Q: The target is a DNA-binding protein with this sequence: MARDHIRWAHGSLREAGEALRRKDYPRTVRRAQECVELSVKAVLRALGVEYPKEHDVSDVLRDLHIDLPSWFEDALPRIADIMAKITPQRGPAMYGIEGQLKPAGVIFSREDALRAFVDAEFVYGQCSKFLEDWFR

The starting design is this 90-residue minibinder: GLSAAEREQKEQTIENVEIFLEVFFDEDEELAENIEEAIDKLRRAKTKKEVKEAVEEFLNKIKNKELREELASSDSFAELIEQLKEFYPD

Predicted structure:
């Protein structure tokens, strides 16, 4: 389960990069959000930590009471902040802003997509490294 | 040295730096060669200092002051470079 999630997270990150090259900024943000969500959930599954059926489980990360490597423990606040920030963008990235009839392409700039991409890269990198050490 | 998995992740991060720069400068053909040169230097770098030097050399080749300052002050770019530096010794 955890290895499947982190493998899919890697795929989402690569798809985010491909979308970014095409200047498809809404898709970049959607794939980046998927990468972050799958990466975090892969870690929680590996640790045996239960979490609600929600896209944003950053509160679970903040409340972890498990002995973790210091480098990963130090990264958790930033991972949680990224997840909390990027998850609300999921709806606008797919459908635009409802009620305002704004399409997703109008809402997201190049800078928004670059930020989401780099945030997803960080989260995936930290989670993947942790999981490699965990399953060694 | 880096494990096989770590070498793969390093290469992926370098590719992501290339994507970032290509997207940032898409319409500037003068910089396309400079981007390739910077990526080659990152692949050959042996230390965090050499990574920093490769990035600074690239920034110095950007003649448009506004674009140079935009990239140099970009938090997302700086964070991506810091992620890359984790694969290099001091």
């Amino acid at each position: 389960m955890a290895r499947d999630h982190i493998r899919w997270a890697h795929g989402s990150l690569r798809e985010a990069g491909e979308a970014l090259r095409r200047k498809d900024y809404p898709r970049t943000v959607r794939r980046a959000q998927e990468c972050v969500e799958l990466s975090v959930k892969a870690v929680l599954r590996a640790l045996g930590v239960e979490y609600p059926k929600e896209h944003d489980v950053s509160d679970v990360l903040r409340d972890l009471h498990i002995d973790l490597p210091s480098w990963f423990e130090d990264a958790l606040p930033r991972i949680a902040d990224i997840m909390a920030k990027i998850t609300p963008q999921r709806g606008p990235a797919m459908y635009g802003i409802e009620g305002q009839l704004k399409p997703a392409g109008v809402i997201f700039s190049r800078e928004d997509a670059l930020r989401a991409f780099v945030d997803a890269e960080f989260v995936y990198g930290q989670c993947s490294k942790f999981l490699e050490d965990w399953f060694r | 040295g880096l494990s096989a998995a770590e070498r793969e992740q390093k290469e992926q991060t370098i590719e992501n730096v290339e994507i970032f720069l290509e997207v940032f400068f898409d319409e500037d053909e003068e910089l396309a060669e400079n981007i390739e040169e910077a990526i080659d230097k990152l692949r050959r770098a042996k230390t965090k200092k050499e990574v920093k030097e490769a990035v600074e050399e690239f920034l110095n080749k950007i003649k448009n002051k506004e674009l140079r300052e935009e990239l140099a002050s970009s938090d997302s770019f700086a964070e991506l470079i810091e992620q890359l530096k984790e694969f290099y010794p001091d």

How does it sit?

A: Its first and fifth helices lie against the target's helices. Binder I19, F20 and L80 cover a hydrophobic patch formed by target L20, L114, F117 and V118, with hydrogen bonds and salt bridges around it. Every structure and binding outcome here is computed, not measured.

Q: Are F24H and E79I together positive, negative or null for affinity?

A: Strongly negative, by prediction. Binder F24, in the first helix, made a backbone hydrogen bond to target R110, and E79, in the fifth, formed salt bridges with target R78 and R115. Isoleucine cannot form those bridges, but with no reliable pose, neither substitution can be singled out.

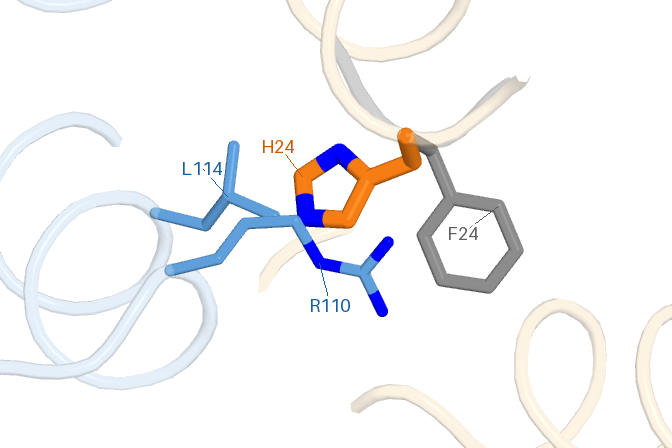
F24H on the earlier design's pose near target R110 and L114, with the old side chain gray, the new orange and target residues blue. Throughout, dashed lines are the polar contacts of just the one model drawn; a bond that most other predictions lack is treated as absent in the text.

Q: Does Q9L give better affinity than the starting design?

A: No, much poorer predicted affinity. Leucine cannot make this first-helix glutamine's hydrogen bond to target S128 and finds no stable contact. The binder also sits differently, so the glutamine may help position it.

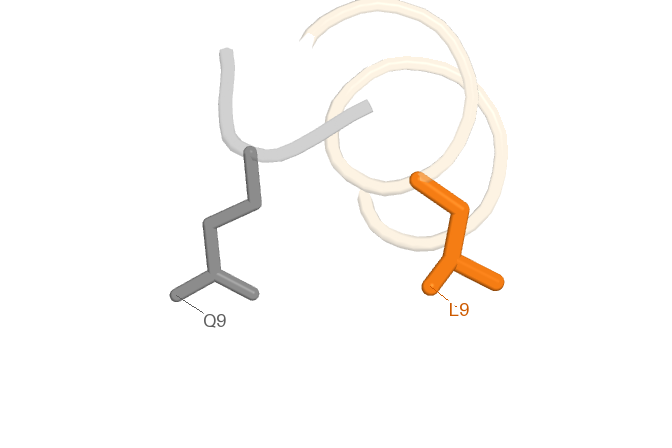
Q9L, with the old binder laid onto the new pose and no target residue close enough to draw.

Q: Weaker or stronger with F24A?

A: Neither, in the model. The hydrogen bond to target R110 comes from the backbone, so alanine keeps it, and the ring seems dispensable.

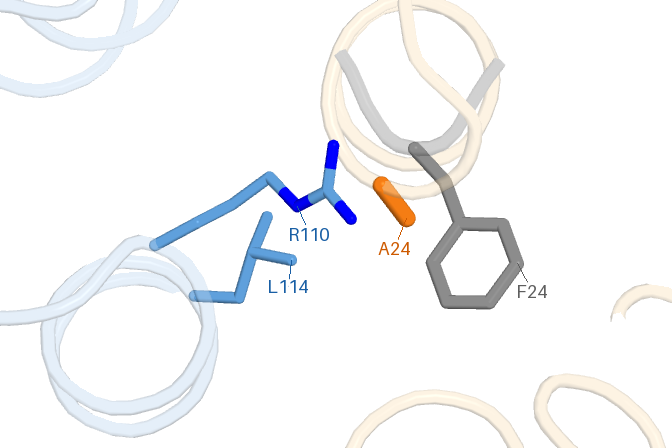
F24A beside target R110 and L114.

Q: How do F20I and E79A affect recognition?

A: Predicted recognition suffers badly. Isoleucine keeps target L114 but loses V118, and alanine gives up both salt bridges. Binder I19 also leaves target F117, while F24 trades its hydrogen bond for contact with target L114. Either substitution could be responsible.

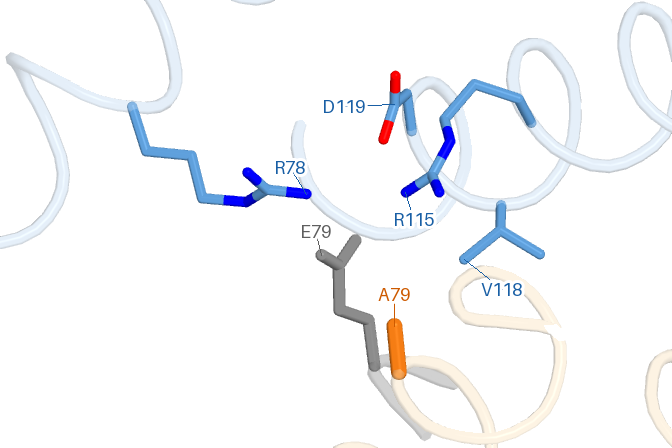
E79A with target R78, R115, V118 and D119.

Q: Does V23A loosen the binder's hold?

A: No, the modelled hold becomes firmer, making this the best design so far. Valine touched target L20 and R110, whereas alanine touches only L20. A smaller side chain may let the first helix settle more comfortably.

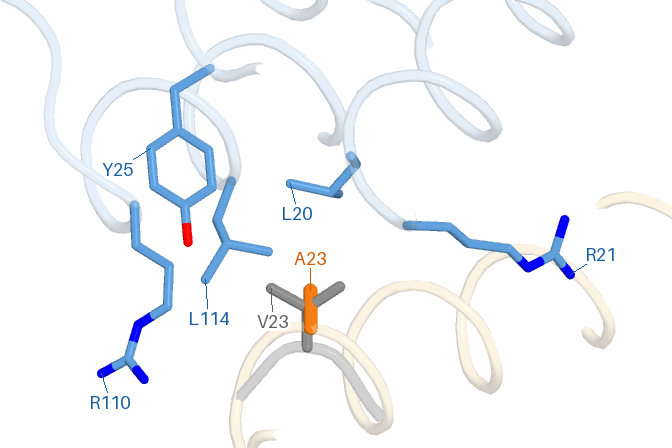
V23A among target L20, R21, Y25, R110 and L114.

Q: Is N16R, added to V23A, harmful or helpful?

A: Harmful, the prediction says. This first-helix asparagine lay against target F117 and hydrogen-bonded to E121. Arginine keeps F117, reaches target L13 and forms a salt bridge with E121, so the contacts don't explain the decline.

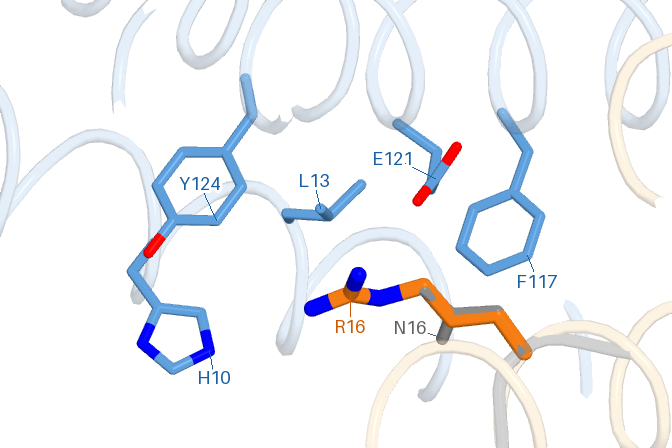
N16R with target H10, L13, F117, E121 and Y124.

Q: How do N16L and D26N rate for affinity?

A: Very negative, most likely, going by the model. Leucine touches target F117 and E121 without a hydrogen bond. In the binder's loop, D26's salt bridge to target K23 becomes a hydrogen bond, and binder Q83 loses some contacts too. Lost polar pairing may matter, but the two effects cannot be separated.

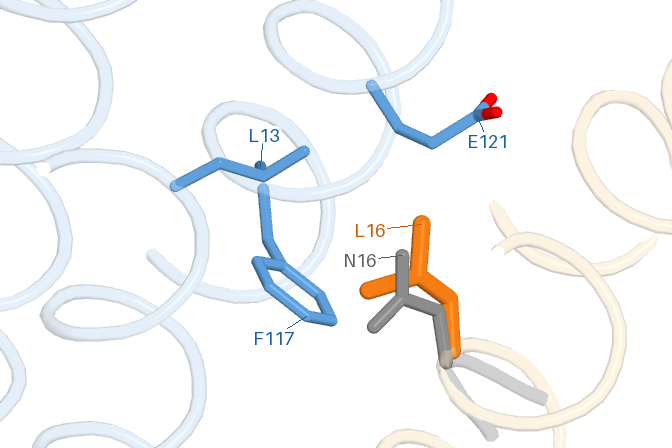
N16L beside target L13, F117 and E121.

Q: Do E15S and F20W give better affinity than the best design so far?

A: No, about equal predicted affinity. Binder position 15, in the first helix, has no lasting contact either way. Tryptophan keeps target L114 but loses V118, while binder F24 gains L114, perhaps compensating.

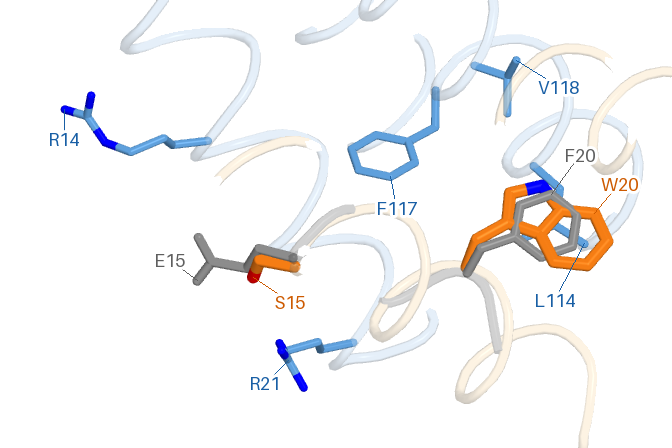
F20W and E15S with target R14, R21, L114, F117 and V118.

Q: Weaker or stronger with F24Y?

A: Neither, as computed. Tyrosine rests against target R110 and L114 in place of the backbone hydrogen bond, apparently an even exchange.

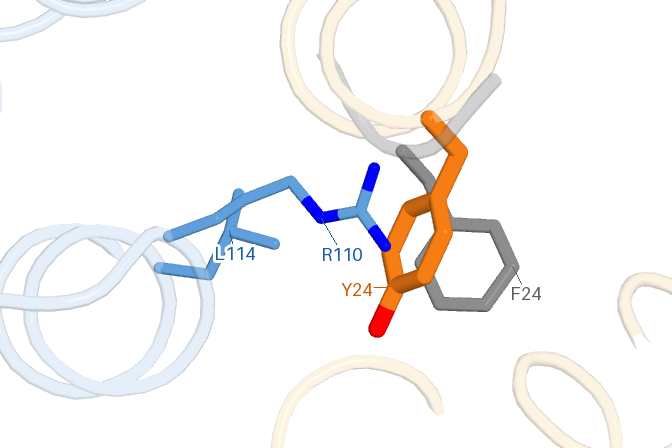
F24Y beside target R110 and L114.

Q: What does E79Q do to recognition?

A: Recognition is expected to suffer. Glutamine hydrogen-bonds to target R78 and touches V118, but both salt bridges go, as do the hydrogen bonds from binder Q9 and N16. Since glutamine is about glutamate's size, the negative charge probably matters.

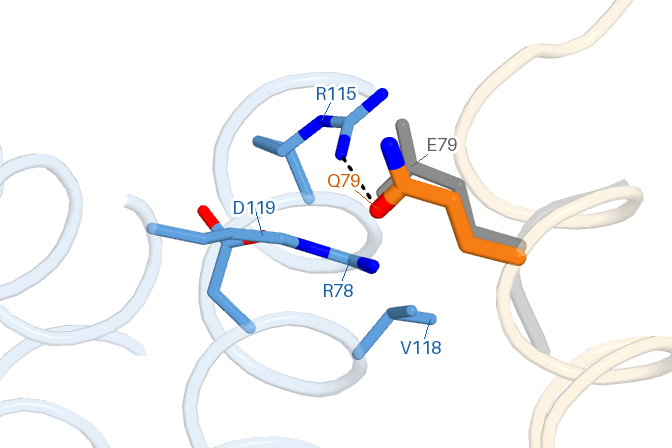
E79Q with target R78, R115, V118 and D119.

Q: Does F20W alone reduce the hold?

A: No, the predicted hold is essentially unaffected. Tryptophan again touches target L114 but not V118, now without any new contact from binder F24. Either large aromatic ring seems to serve here.

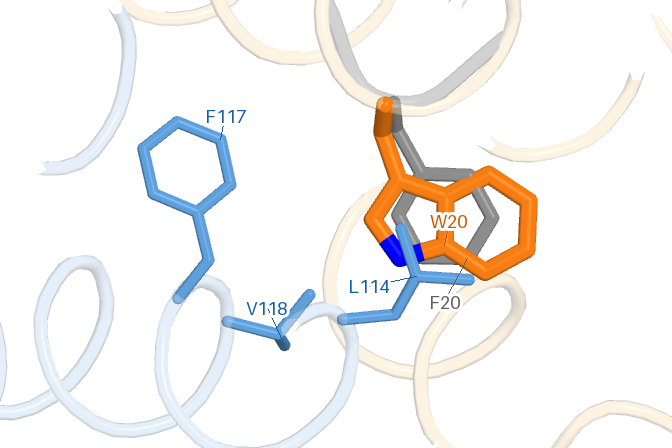
F20W near target L114, F117 and V118.

Q: Are D26Y and L80I harmful or helpful to the complex?

A: Very harmful, by prediction. Tyrosine lies against target K23 without a salt bridge, while isoleucine, in the fifth helix, keeps target V118. Binder Q9 and N16 lose their hydrogen bonds. The missing charge or isoleucine's branched shape could be the cause.

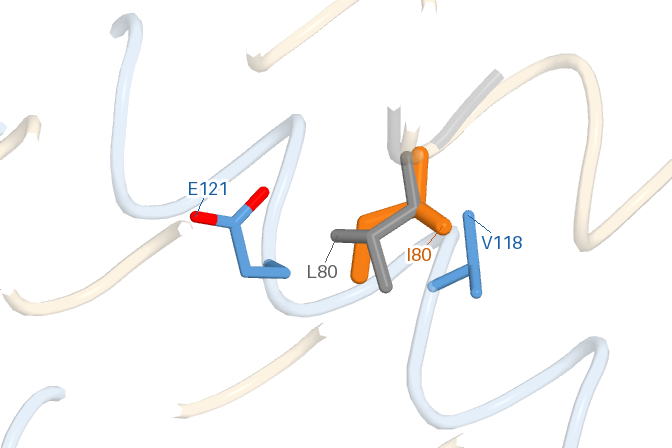
L80I beside target V118 and E121.

Q: Is E79D positive, negative or null?

A: Positive, the model suggests, and it joins V23A in the best design so far. Aspartate keeps the salt bridges to target R78 and R115 but no longer sits close to the negatively charged target D119. Less repulsion plausibly outweighs the contacts binder Q83 loses.

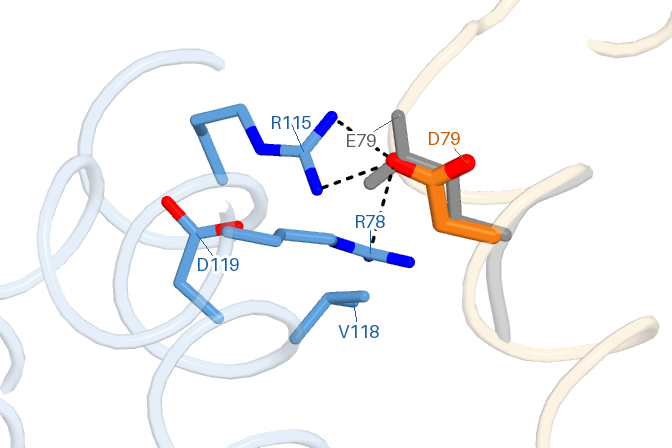
E79D with target R78, R115, V118 and D119.

Q: Do A5F and S76A improve affinity over that design?

A: Yes, predicted affinity is better, and both are carried forward. Early in the first helix, alanine only grazed target E132, whereas phenylalanine lies across S128, K129 and E132. In the fifth helix, A76 keeps serine's contacts with target R115 and V118. Binder N16 now touches target E121 without a hydrogen bond. The ring's added coverage and alanine's preference for helices could each contribute.

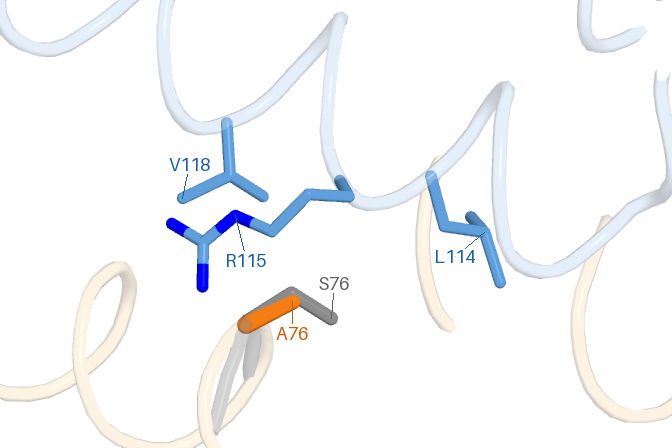
S76A near target L114, R115 and V118.

Q: Weaker or stronger with E22Y and A23Y?

A: Much weaker, as modelled. Y22 loses the first helix's salt bridge to target R21 and finds no steady replacement. Y23 presses against target L20 and R21, and binder I19 leaves target G17. Crowding would fit alanine's earlier advantage over valine, but the lost bridge could matter as much.

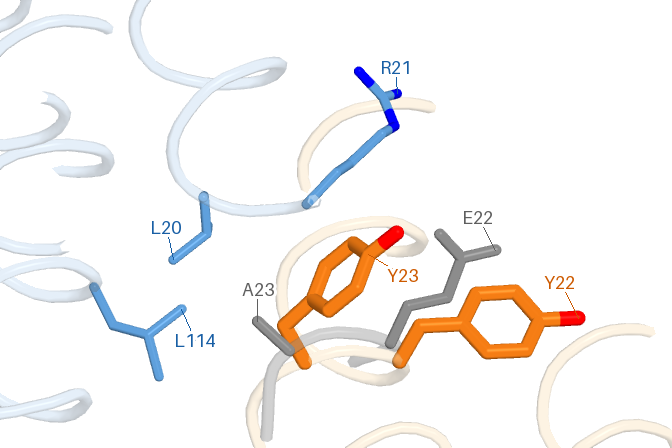
A23Y and E22Y with target L20, R21 and L114.

Q: How does E15Q affect recognition?

A: Predicted recognition looks essentially the same. Glutamate only brushed target R14, and glutamine makes no lasting contact, so there is apparently little to lose.

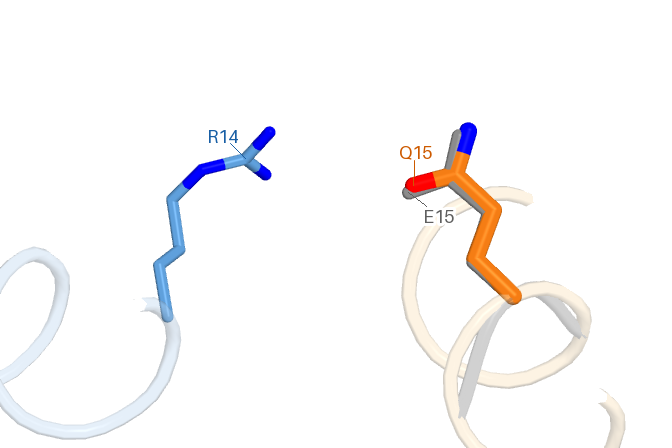
E15Q near target R14.

Q: Does Q83I weaken the hold?

A: Yes, the computed hold is greatly reduced. This fifth-helix glutamine only skimmed target E121 and F122, and isoleucine rests on E121. A greasy side chain beside a carboxylate may be unfavorable, but the contacts don't explain so large a drop.

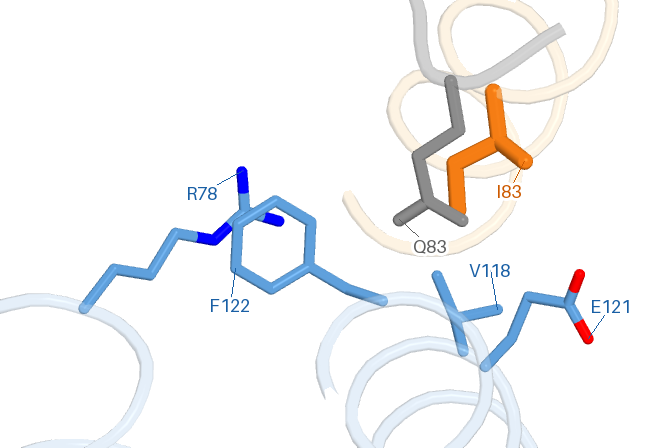
Q83I with target R78, V118, E121 and F122.

Q: Which design is best overall?

A: The one with A5F, V23A, S76A and E79D, predicted to bind far better than the start, with a confidently modelled interface: GLSAFEREQKEQTIENVEIFLEAFFDEDEELAENIEEAIDKLRRAKTKKEVKEAVEEFLNKIKNKELREELASSDAFADLIEQLKEFYPD

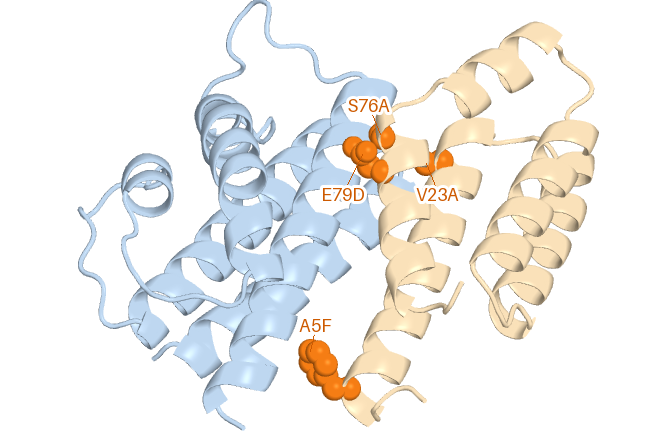
The whole final complex, with the target pale blue, the binder pale orange and side chains that differ from the start as orange spheres.

Q: What does this target want from a binder?

A: The predictions favor a hydrophobic center, with binder I19, an aromatic at 20 and L80 covering target L20, L114, F117 and V118. They favor small alanine at 23 and an acid at 79, preferably aspartate, to pair with target R78 and R115 while avoiding D119. F5 and A76 are favored as a pair.

Around the center, they favor keeping binder T13 and N16 by target E121, and E22 paired with target R21. Binder D26 also seems worth keeping, though it and E22 change only alongside other substitutions. Positions 15 and 24 tolerate some variety. The predictions argue against leucine at 9, arginine at 16, isoleucine at 83, an uncharged residue at 79 and, less certainly, bulk at 23.